# Mutational analysis of a nanobody against a Sel1 repeat protein

The starting design is a 123-residue nanobody (VHH) with no reliably predicted position on its target, a Sel1 repeat family protein from Vibrio rotiferianus. All structures and binding outcomes described here are computer predictions, not measurements.

Target sequence: MEIDDEQPMYCYQQSAKQGHAKAQNNLGNMHHTGKAVNKNDRKAIHLYEQSAPKGIFESQYNVGLLYFLGRGVAKDNLQAYVWIFVSRANGYHDNNRILEKFVKTLPMMN

Starting design: QVQLQESGGGLVQAGGSLRLSCTASGRTSFINVMGWFRQAPGKDREFVAAIALYGDTTDNAGSVKGRFTISRDNAKNTVYLQMNSLKPEDTAVYYCAAFVYAIGGRLTRYPYWGQGTQVTVSS

This is the structural model for those sequences.
């Protein structure tokens, strides 16, 4: 039996509006996966970007992943690298080894 | 908002050592990662090493692993790159970079860069 997503969605929305980082991450996950709402990676990364600076390593990883893939935002390998590196530093275990997929492709400064 | 100043570059014989420093000033409390990149003549800028603001997490490019060590002194807002067993192919301008959180949900899209310091390794 699927849980009642309407009630958790409302609670996450209220808590995220108050700036609660875990709620922002959870609401981002719902938009990213399309659970209880239509899939929307633009909304997902917006929420993750509010949560990631507050130390939520799942959000830091997810921001990095979405920049790596160019989903919801334009692809940006520098943002991807930095956020995934920070997520690892905060204790996230990246089984996808995304850091190892970065070659010498970081943007040049001009 | 953040200024970076590198120092410690110079001319050194192959097999020698140098220690680069990068001191951050300005709004340094929002820096979450600092690192070193280098650019040899006619080549793209490449990653060398990075260090997280908190803890002891570092990352090094494979070409310098075992020879270069990144470290930091938070009291001085300074990161260091200890370069040992230098080779002529390490010759490059070395750039410091700082990756900064935005307060209030503002994100920086690009790191802050130093102006670079020249390292030249002679045969």
């Amino acid at each position: 039996m699927e849980i009642d997503d309407e009630q958790p969605m409302y609670c996450y929305q209220q808590s995220a509006k108050q700036g609660h980082a875990k709620a922002q991450n959870n609401l981002g996950n719902m938009h990213h996966t399309g659970k209880a709402v239509n899939k929307n990676d633009r909304k997902a990364i917006h929420l993750y970007e509010q949560s990631a600076p507050k130390g939520i390593f799942e959000s830091q990883y997810n921001v990095g992943l979405l920049y790596f893939l160019g989903r919801g935002v334009a692809k940006d390998n520098l943002q991807a690298y930095v956020w995934i590196f920070v997520s690892r530093a905060n204790g996230y275990h990246d089984n996808n080894r995304i850091l190892e997929k970065f070659v010498k492709t970081l943007p040049m400064m001009n | 908002q953040v200024q970076l100043q590198e120092s410690g570059g110079g001319l050194v014989q192959a097999g020698g050592s140098l220690r680069l420093s990068c001191t951050a000033s300005g709004r340094t409390s929002f820096i979450n990662v600092m690192g070193w990149f280098r650019q040899a003549p006619g080549k793209d800028r490449e990653f060398v090493a990075a260090i997280a603001l908190y803890g002891d997490t570092t990352d090094n490019a494979g070409s310098v692993k075992g020879r270069f060590t990144i470290s930091r002194d938070n009291a001085k807002n300074t990161v260091y790159l200890q370069m040992n067993s230098l080779k002529p192919e390490d010759t490059a301008v070395y750039y410091c970079a700082a990756f900064v959180y935005a307060i209030g949900g503002r994100l920086t899209r690009y790191p802050y860069w130093g102006q670079g310091t020249q390292v030249t390794v002679s045969s």

Residues are numbered sequentially along each chain, not by an antibody scheme. All mutations are in the binder, and each mutant is built on the running best, initially the starting design.

## F99G, Y101E, T108S and R109Y

This mutant replaces Phe99, Tyr101, Thr108 and Arg109 in CDR3, none of which has a defined target contact. Predicted binding is weakened relative to the running best. The binder's position remains uncertain, so contacts cannot explain the loss.

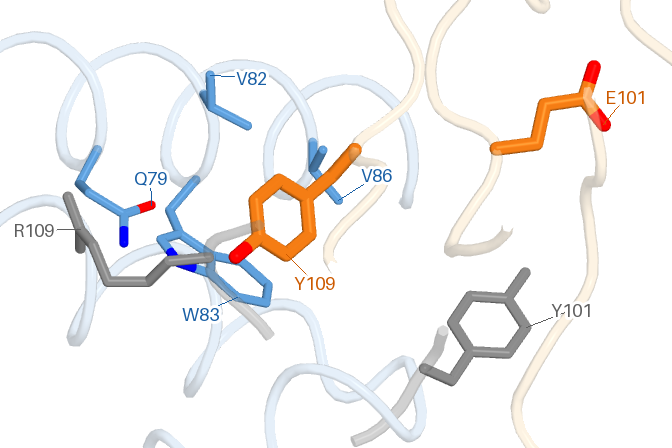
R109Y and Y101E with target Gln79, Val82, Trp83 and Val86, the earlier binder overlaid on the mutant's pose (old side chains gray, new ones orange, target residues blue). Throughout, dashed lines are the polar contacts of just the one model drawn; some don't hold up in repeat predictions, and the text doesn't count them.

## A52D, D59R, F99N and Y101R

Ala52 and Asp59 in CDR2 change along with Phe99 and Tyr101, all without assigned partners. The combination appears to compromise predicted binding. No dependable pose emerges, and the altered charges cannot be separated from the loss of the aromatic rings.

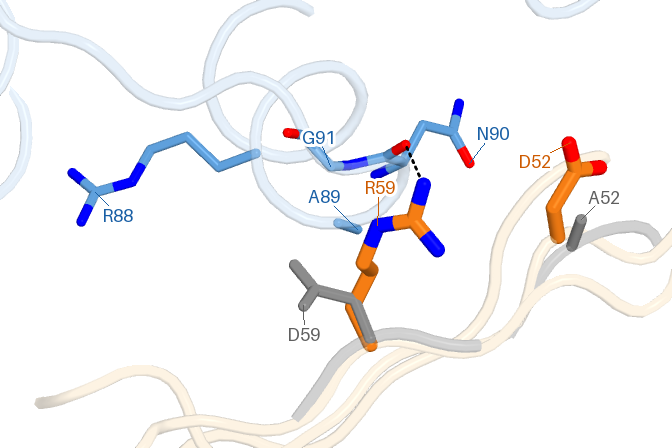
D59R and A52D with target Arg88, Ala89, Asn90 and Gly91, the earlier binder overlaid on the mutant's pose.

## T58V, F99L and Y101D

In the same unplaced binder, Thr58 in CDR2 becomes valine, Phe99 leucine and Tyr101 aspartate. When modelled, these mutations hurt binding. The mutant is also poorly placed, leaving the cause open.

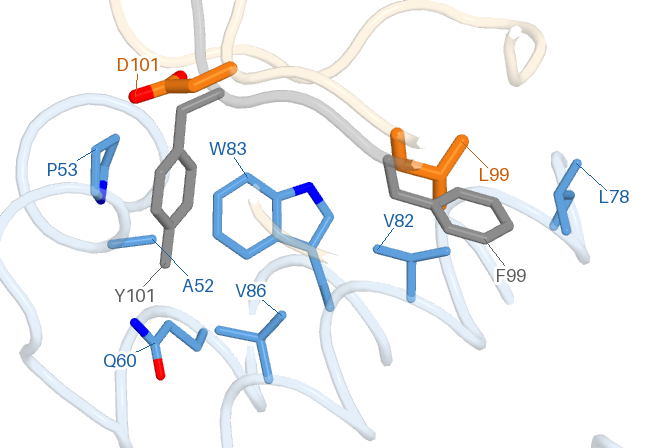
Y101D and F99L with target Pro53, Leu78, Val82 and Trp83.

## T57V, Y101L, A102E and Y110T

The mutations affect Thr57 in CDR2 and Tyr101, Ala102 and Tyr110 in CDR3, whose contacts are undefined. The binding prediction is essentially unchanged. There is still no trustworthy interface to interpret, and the starting design remains the running best.

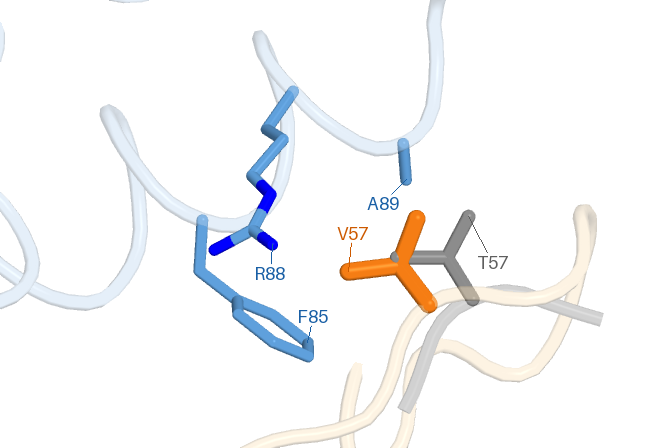
T57V with target Phe85, Arg88 and Ala89.

## Y101F

Tyr101, with no established partner, loses only its hydroxyl. This appears to boost predicted binding, and the mutant becomes the running best. The binder now adopts a defined pose, with Phe101 against target Trp83. A less polar ring may settle more readily beside the indole in this background, although there is no reliable earlier pose for comparison.

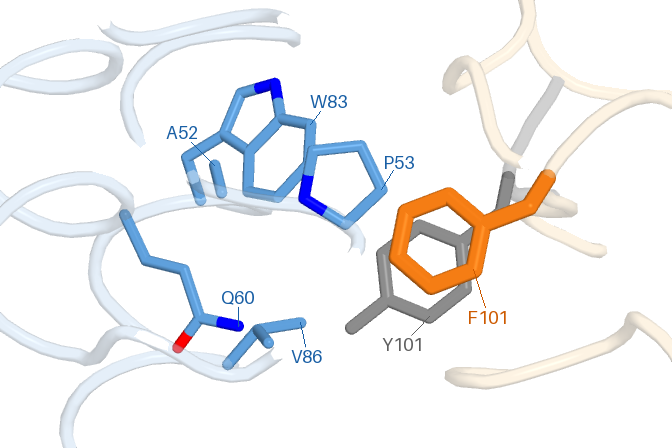
Y101F with target Ala52, Pro53, Trp83 and Val86.

## D59E

Asp59, which hydrogen-bonds to target Tyr81 and rests against target Phe85, is lengthened to glutamate. In the computed evaluation, the mutation hurts binding. The pose becomes uncertain. Because the charge is retained, the loss suggests that the reach of the carboxylate matters.

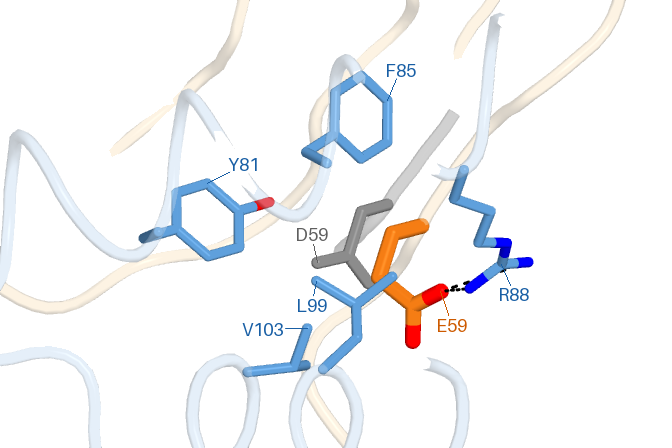
D59E with target Tyr81, Phe85 and Arg88.

## G55D, F101L and A102E

Leucine replaces the Phe101 ring that meets target Trp83, and acids replace Gly55 and Ala102, which make no consistent contact. Predicted binding is greatly weakened, and the binder loses its defined position. Poorer packing against the tryptophan or the added negative charge could be responsible.

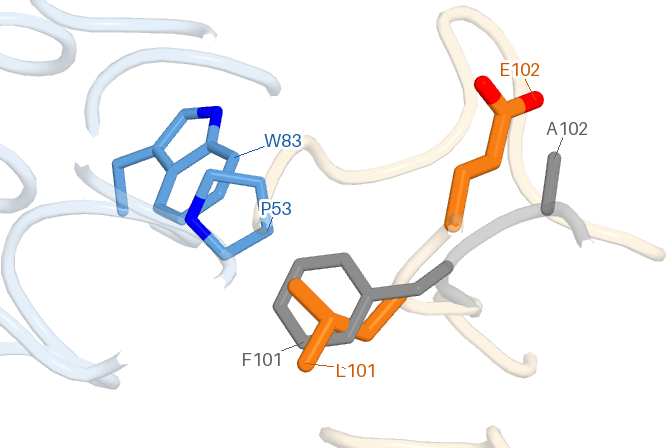
F101L and A102E with target Pro53 and Trp83, the mutant overlaid on the earlier design's pose.

## F99L

Phe99 lies against target Leu78 and Val82, and here becomes leucine. The change appears to compromise predicted binding, and the mutant cannot be placed reliably. Hydrophobicity alone seems insufficient, perhaps because leucine covers this nonpolar helical patch less fully than a broad ring.

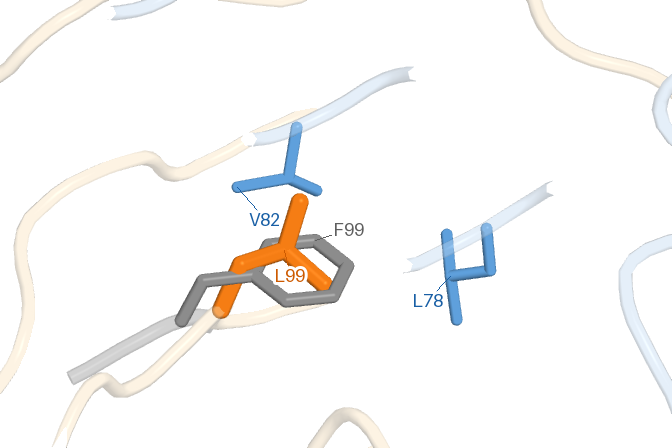
F99L with target Leu78 and Val82.

## T57R

Arginine replaces Thr57, which sits against target Phe85 and Ala89. The mutation hurts modelled binding and leaves the pose unresolved. A long, charged side chain probably fits poorly where compact threonine meets a nonpolar surface. The Y101F design remains the running best.

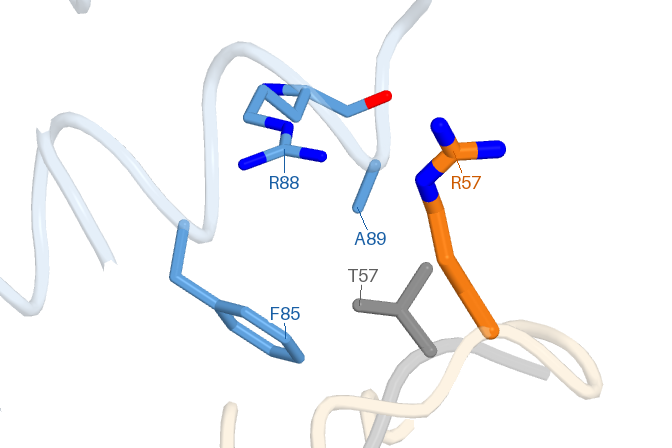
T57R with target Phe85, Arg88 and Ala89.

## G55S, F101Y and T108L

Gly55 has no persistent contact, Phe101 meets target Trp83, and Thr108 forms a backbone hydrogen bond with target Gln79. With serine, tyrosine and leucine in their places, predicted binding is greatly improved, and all three are carried forward.

The pose shifts. Tyr101 lies against target Pro53, Trp83 and Val86, Ser55 grazes target Ala89, and Leu108 has no stable partner. In the binder's framework, Phe37 and Phe47 gain contact with target Met108, and Asp44 with target Pro107. The broader interface may explain the gain, but no single mutation can be credited. The return of tyrosine shows that a hydroxyl at position 101 is acceptable in this setting.

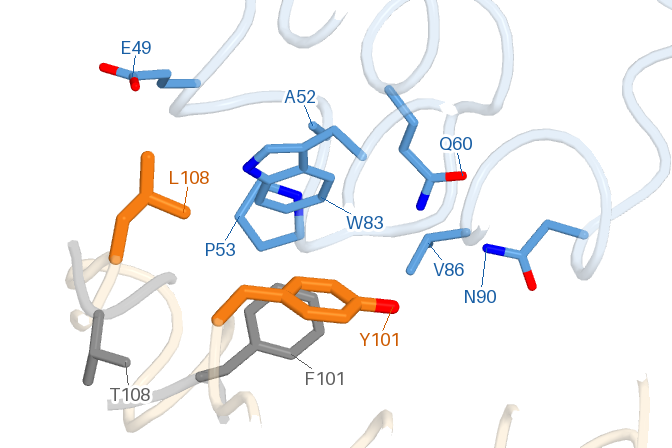
F101Y and T108L with target Glu49, Pro53, Trp83 and Val86.

## D59N, Y101F, A102I and L108V

Asp59 now forms salt bridges with target Arg97 and Lys104, besides its hydrogen bond to target Tyr81. It is mutated along with Tyr101, on the patch around target Trp83, Ala102, which brushes target Pro53, and the unengaged Leu108. The set appears to compromise predicted binding severely.

The pose moves, and Asn59 instead hydrogen-bonds to the backbone of target Ala89. Phe101 retains the ring's contacts and adds target Ala52, while Ile102 and Val108 make little or no contact. Framework contacts with target Leu78, Pro107 and Met108 are lost. Removal of the salt bridges is a plausible cause, though it is not isolated.

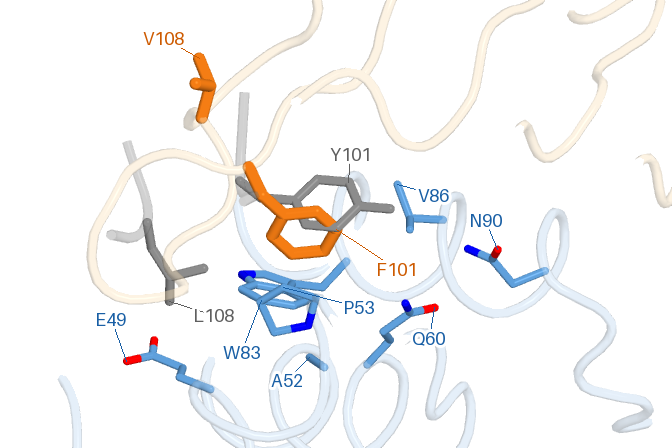
Y101F and L108V with target Ala52, Pro53, Trp83 and Val86.

## N32Q, T58E, I103P and R109Y

Asn32 in CDR1 and Ile103 in CDR3 lack steady contacts, Thr58 makes a backbone hydrogen bond with target Arg88, and Arg109 only skims target Gln79. Evaluated together, the four mutations help predicted binding, and this mutant becomes the running best.

Tyr109 lies across target Val82, Trp83 and Val86 and forms a backbone hydrogen bond with target Gln79. Binder Leu107 gains target Ile45, Tyr48 and Val63, while binder Tyr101 gives up target Val86. Glu58 keeps the backbone bond, and Gln32 and Pro103 remain unengaged. Tyrosine probably suits this nonpolar patch better than arginine, although the other mutations may contribute, for example through proline shaping the loop.

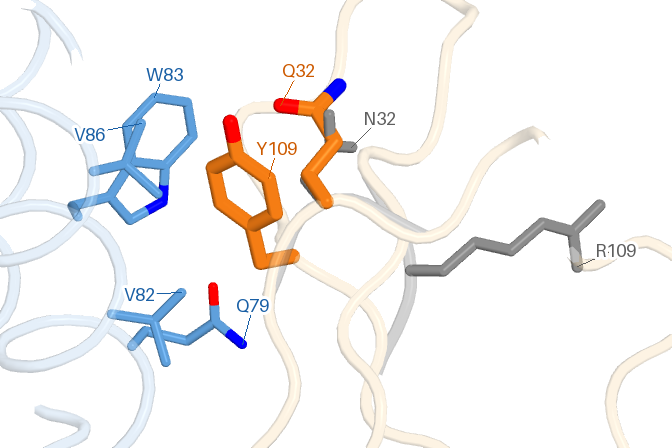
R109Y and N32Q with target Gln79, Val82, Trp83 and Val86, the earlier binder overlaid on the mutant's pose.

## F99K

Phe99, still against target Leu78 and Val82, becomes lysine. Predicted binding is sharply weakened relative to the running best, and no reliable pose remains. Lysine likely sacrifices the ring's packing while bringing a charge to side chains that cannot compensate for it.

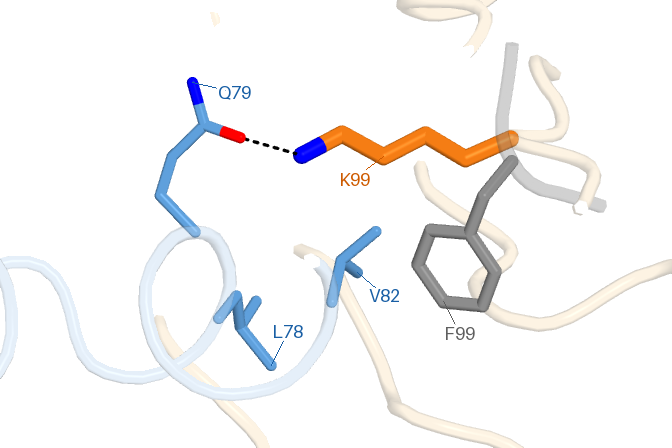
F99K with target Leu78, Gln79 and Val82.

## R106S, L107V and Y109K

Arg106 only brushes target Glu49, whereas Leu107 nestles among target Ile45, Tyr48, Glu49, Val63 and Trp83, and Tyr109 covers target Val82, Trp83 and Val86. Replacing them appears to compromise predicted binding.

Val107 retains only target Glu49 and Trp83, losing a backbone hydrogen bond to target Tyr67 as well. Ser106 and Lys109 make marginal contact, and binder Leu108 no longer rests on target Gln79. Reduced nonpolar packing along CDR3 is the likely cost.

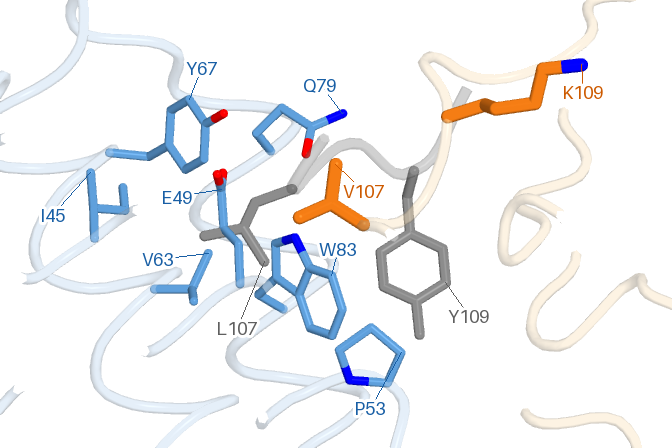
L107V and Y109K with target Ile45, Glu49, Val63, Tyr67, Gln79 and Trp83.

## A50Y, L107G and Y109F

Ala50, a CDR2 residue against target Phe85, grows to tyrosine, while the well-packed Leu107 loses its side chain and Tyr109, beside target Trp83, its hydroxyl. These mutations badly hurt modelled binding, and the binder's placement becomes uncertain. Crowding at position 50 and a cavity at 107 are both plausible, but their effects cannot be separated.

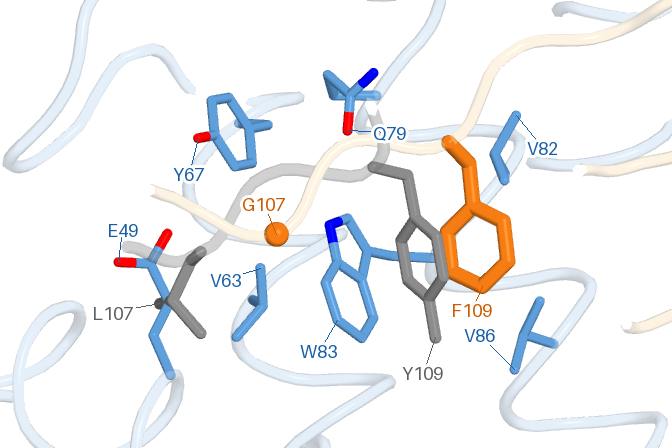
L107G and Y109F with target Val63, Tyr67, Val82, Trp83 and Val86.

## A50W, E58L, Y101I and Y109W

Before mutation, Ala50 meets target Phe85, Glu58 has a backbone bond to target Arg88, and Tyr101 and Tyr109 both touch target Trp83. The mutant's predicted binding is much weaker than that of the running best.

Trp50 reaches target Tyr81, Val82, Phe85 and Met108, Leu58 and Trp109 preserve their predecessors' contacts, and Ile101 keeps only target Trp83. Gains elsewhere include a salt bridge from binder Arg106 to target Glu49, but binder Phe37, Arg45 and Leu107 lose their links to target Leu78, Met108 and Ile45, respectively. The bulky tryptophans may make local contacts at the expense of the wider fit.

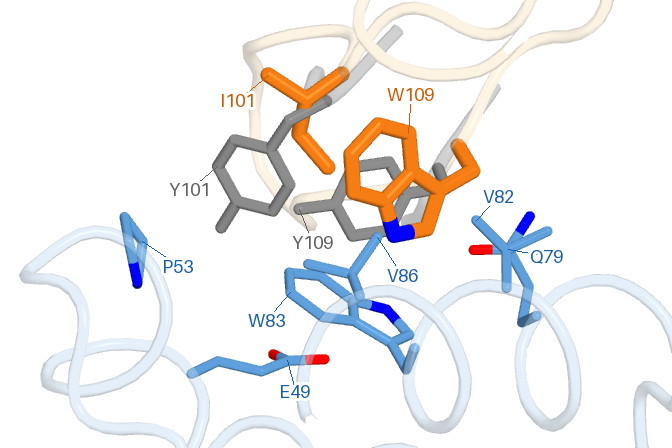
Y109W and Y101I with target Pro53, Gln79, Val82, Trp83 and Val86.

## S55T, T57V and Y109R

Ser55 lightly touches target Ala89, Thr57 rests on target Phe85 and Ala89, and Tyr109 spans target Val82, Trp83 and Val86. Mutating all three appears to compromise predicted binding.

Thr55 stays peripheral and Val57 keeps the same partners, but Arg109 retains only the backbone bond to target Gln79. Binder Leu107 loses target Ile45 and Tyr48, and binder Glu58 its bond to target Arg88. This supports the inference that a ring at 109 both covers the helix and helps seat Leu107.

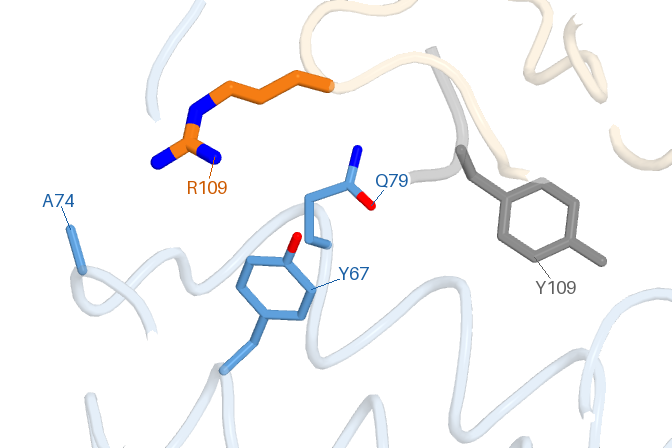
Y109R with target Tyr67, Ala74 and Gln79, the earlier binder overlaid on the mutant's pose.

## D59R

Asp59 pairs with target Arg97 and Lys104 and hydrogen-bonds to target Tyr81, but also lies near the like-charged target Glu100. Changing it to arginine severely hurts computed binding, and the pose is no longer defined. Lost salt bridges, repulsion from the basic residues and added bulk probably outweigh any attraction to the glutamate.

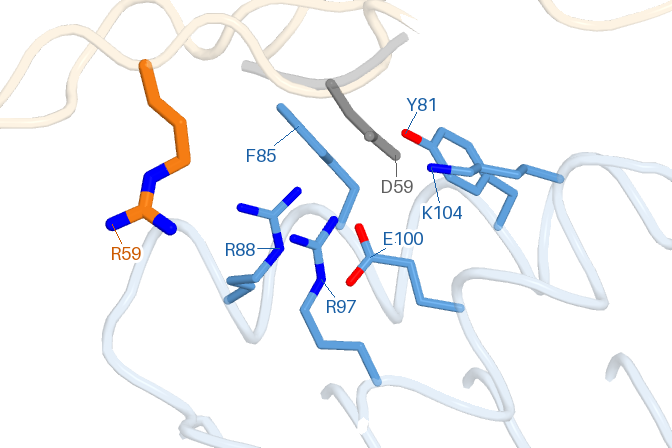
D59R with target Tyr81, Arg97, Glu100 and Lys104, the mutant overlaid on the earlier design's pose.

## S55H, D59E and Y109F

This mutant alters Ser55 at the edge of target Ala89, the salt-bridged Asp59, and Tyr109 on the patch around target Trp83. Predicted binding is greatly weakened, with no dependable pose. D59E is a reasonable suspect because it is unfavorable alone in an earlier background, but the other mutations may add to the loss.

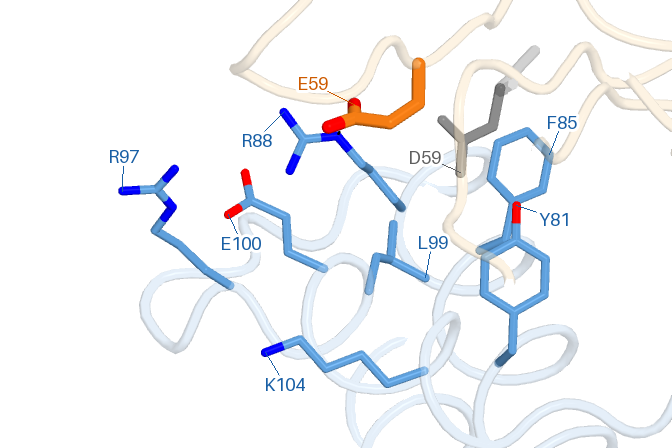
D59E with target Tyr81, Phe85, Arg97 and Lys104.

## The final design and what the target favors

The best design overall is the N32Q, T58E, I103P and R109Y mutant, which also carries G55S and T108L, with position 101 back at its original tyrosine. It has a confidently modelled interface and is predicted to bind far better than the starting design.

Final design: QVQLQESGGGLVQAGGSLRLSCTASGRTSFIQVMGWFRQAPGKDREFVAAIALYSDTEDNAGSVKGRFTISRDNAKNTVYLQMNSLKPEDTAVYYCAAFVYAPGGRLLYYPYWGQGTQVTVSS

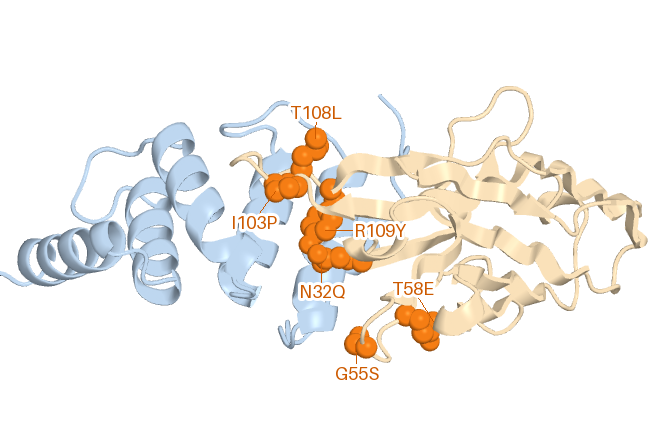
The whole final complex, with the target pale blue, the binder pale orange and side chains that differ from the start as orange spheres.

The predictions favor a CDR3 that covers the target's nonpolar helical surface with large, uncharged side chains. Binder position 99 prefers phenylalanine against target Leu78 and Val82, with leucine and lysine each unfavorable alone. Evidence drawn mostly from combined mutations supports an aromatic ring at 101 beside target Pro53 and Trp83, leucine at 107 reaching target Ile45, Tyr48 and Val63, and tyrosine at 109 over target Val82, Trp83 and Val86.

In CDR2, the predictions favor aspartate at 59, whose charge and short reach seem suited to target Tyr81, Arg97 and Lys104. The compact binder residues Ala50, Ala52 and Thr57 leave room for target Phe85. Framework residues Phe37, Asp44, Arg45, Phe47 and Trp113 extend the interface to the target loop from Pro107 to Met109, although none is tested by mutation.

The predictions disfavor lengthening binder Asp59 or reversing its charge, removing the ring at 99, and placing arginine at 57. Less certainly, they also argue against bulky rings at 50, shorter side chains at 107 and basic residues at 109.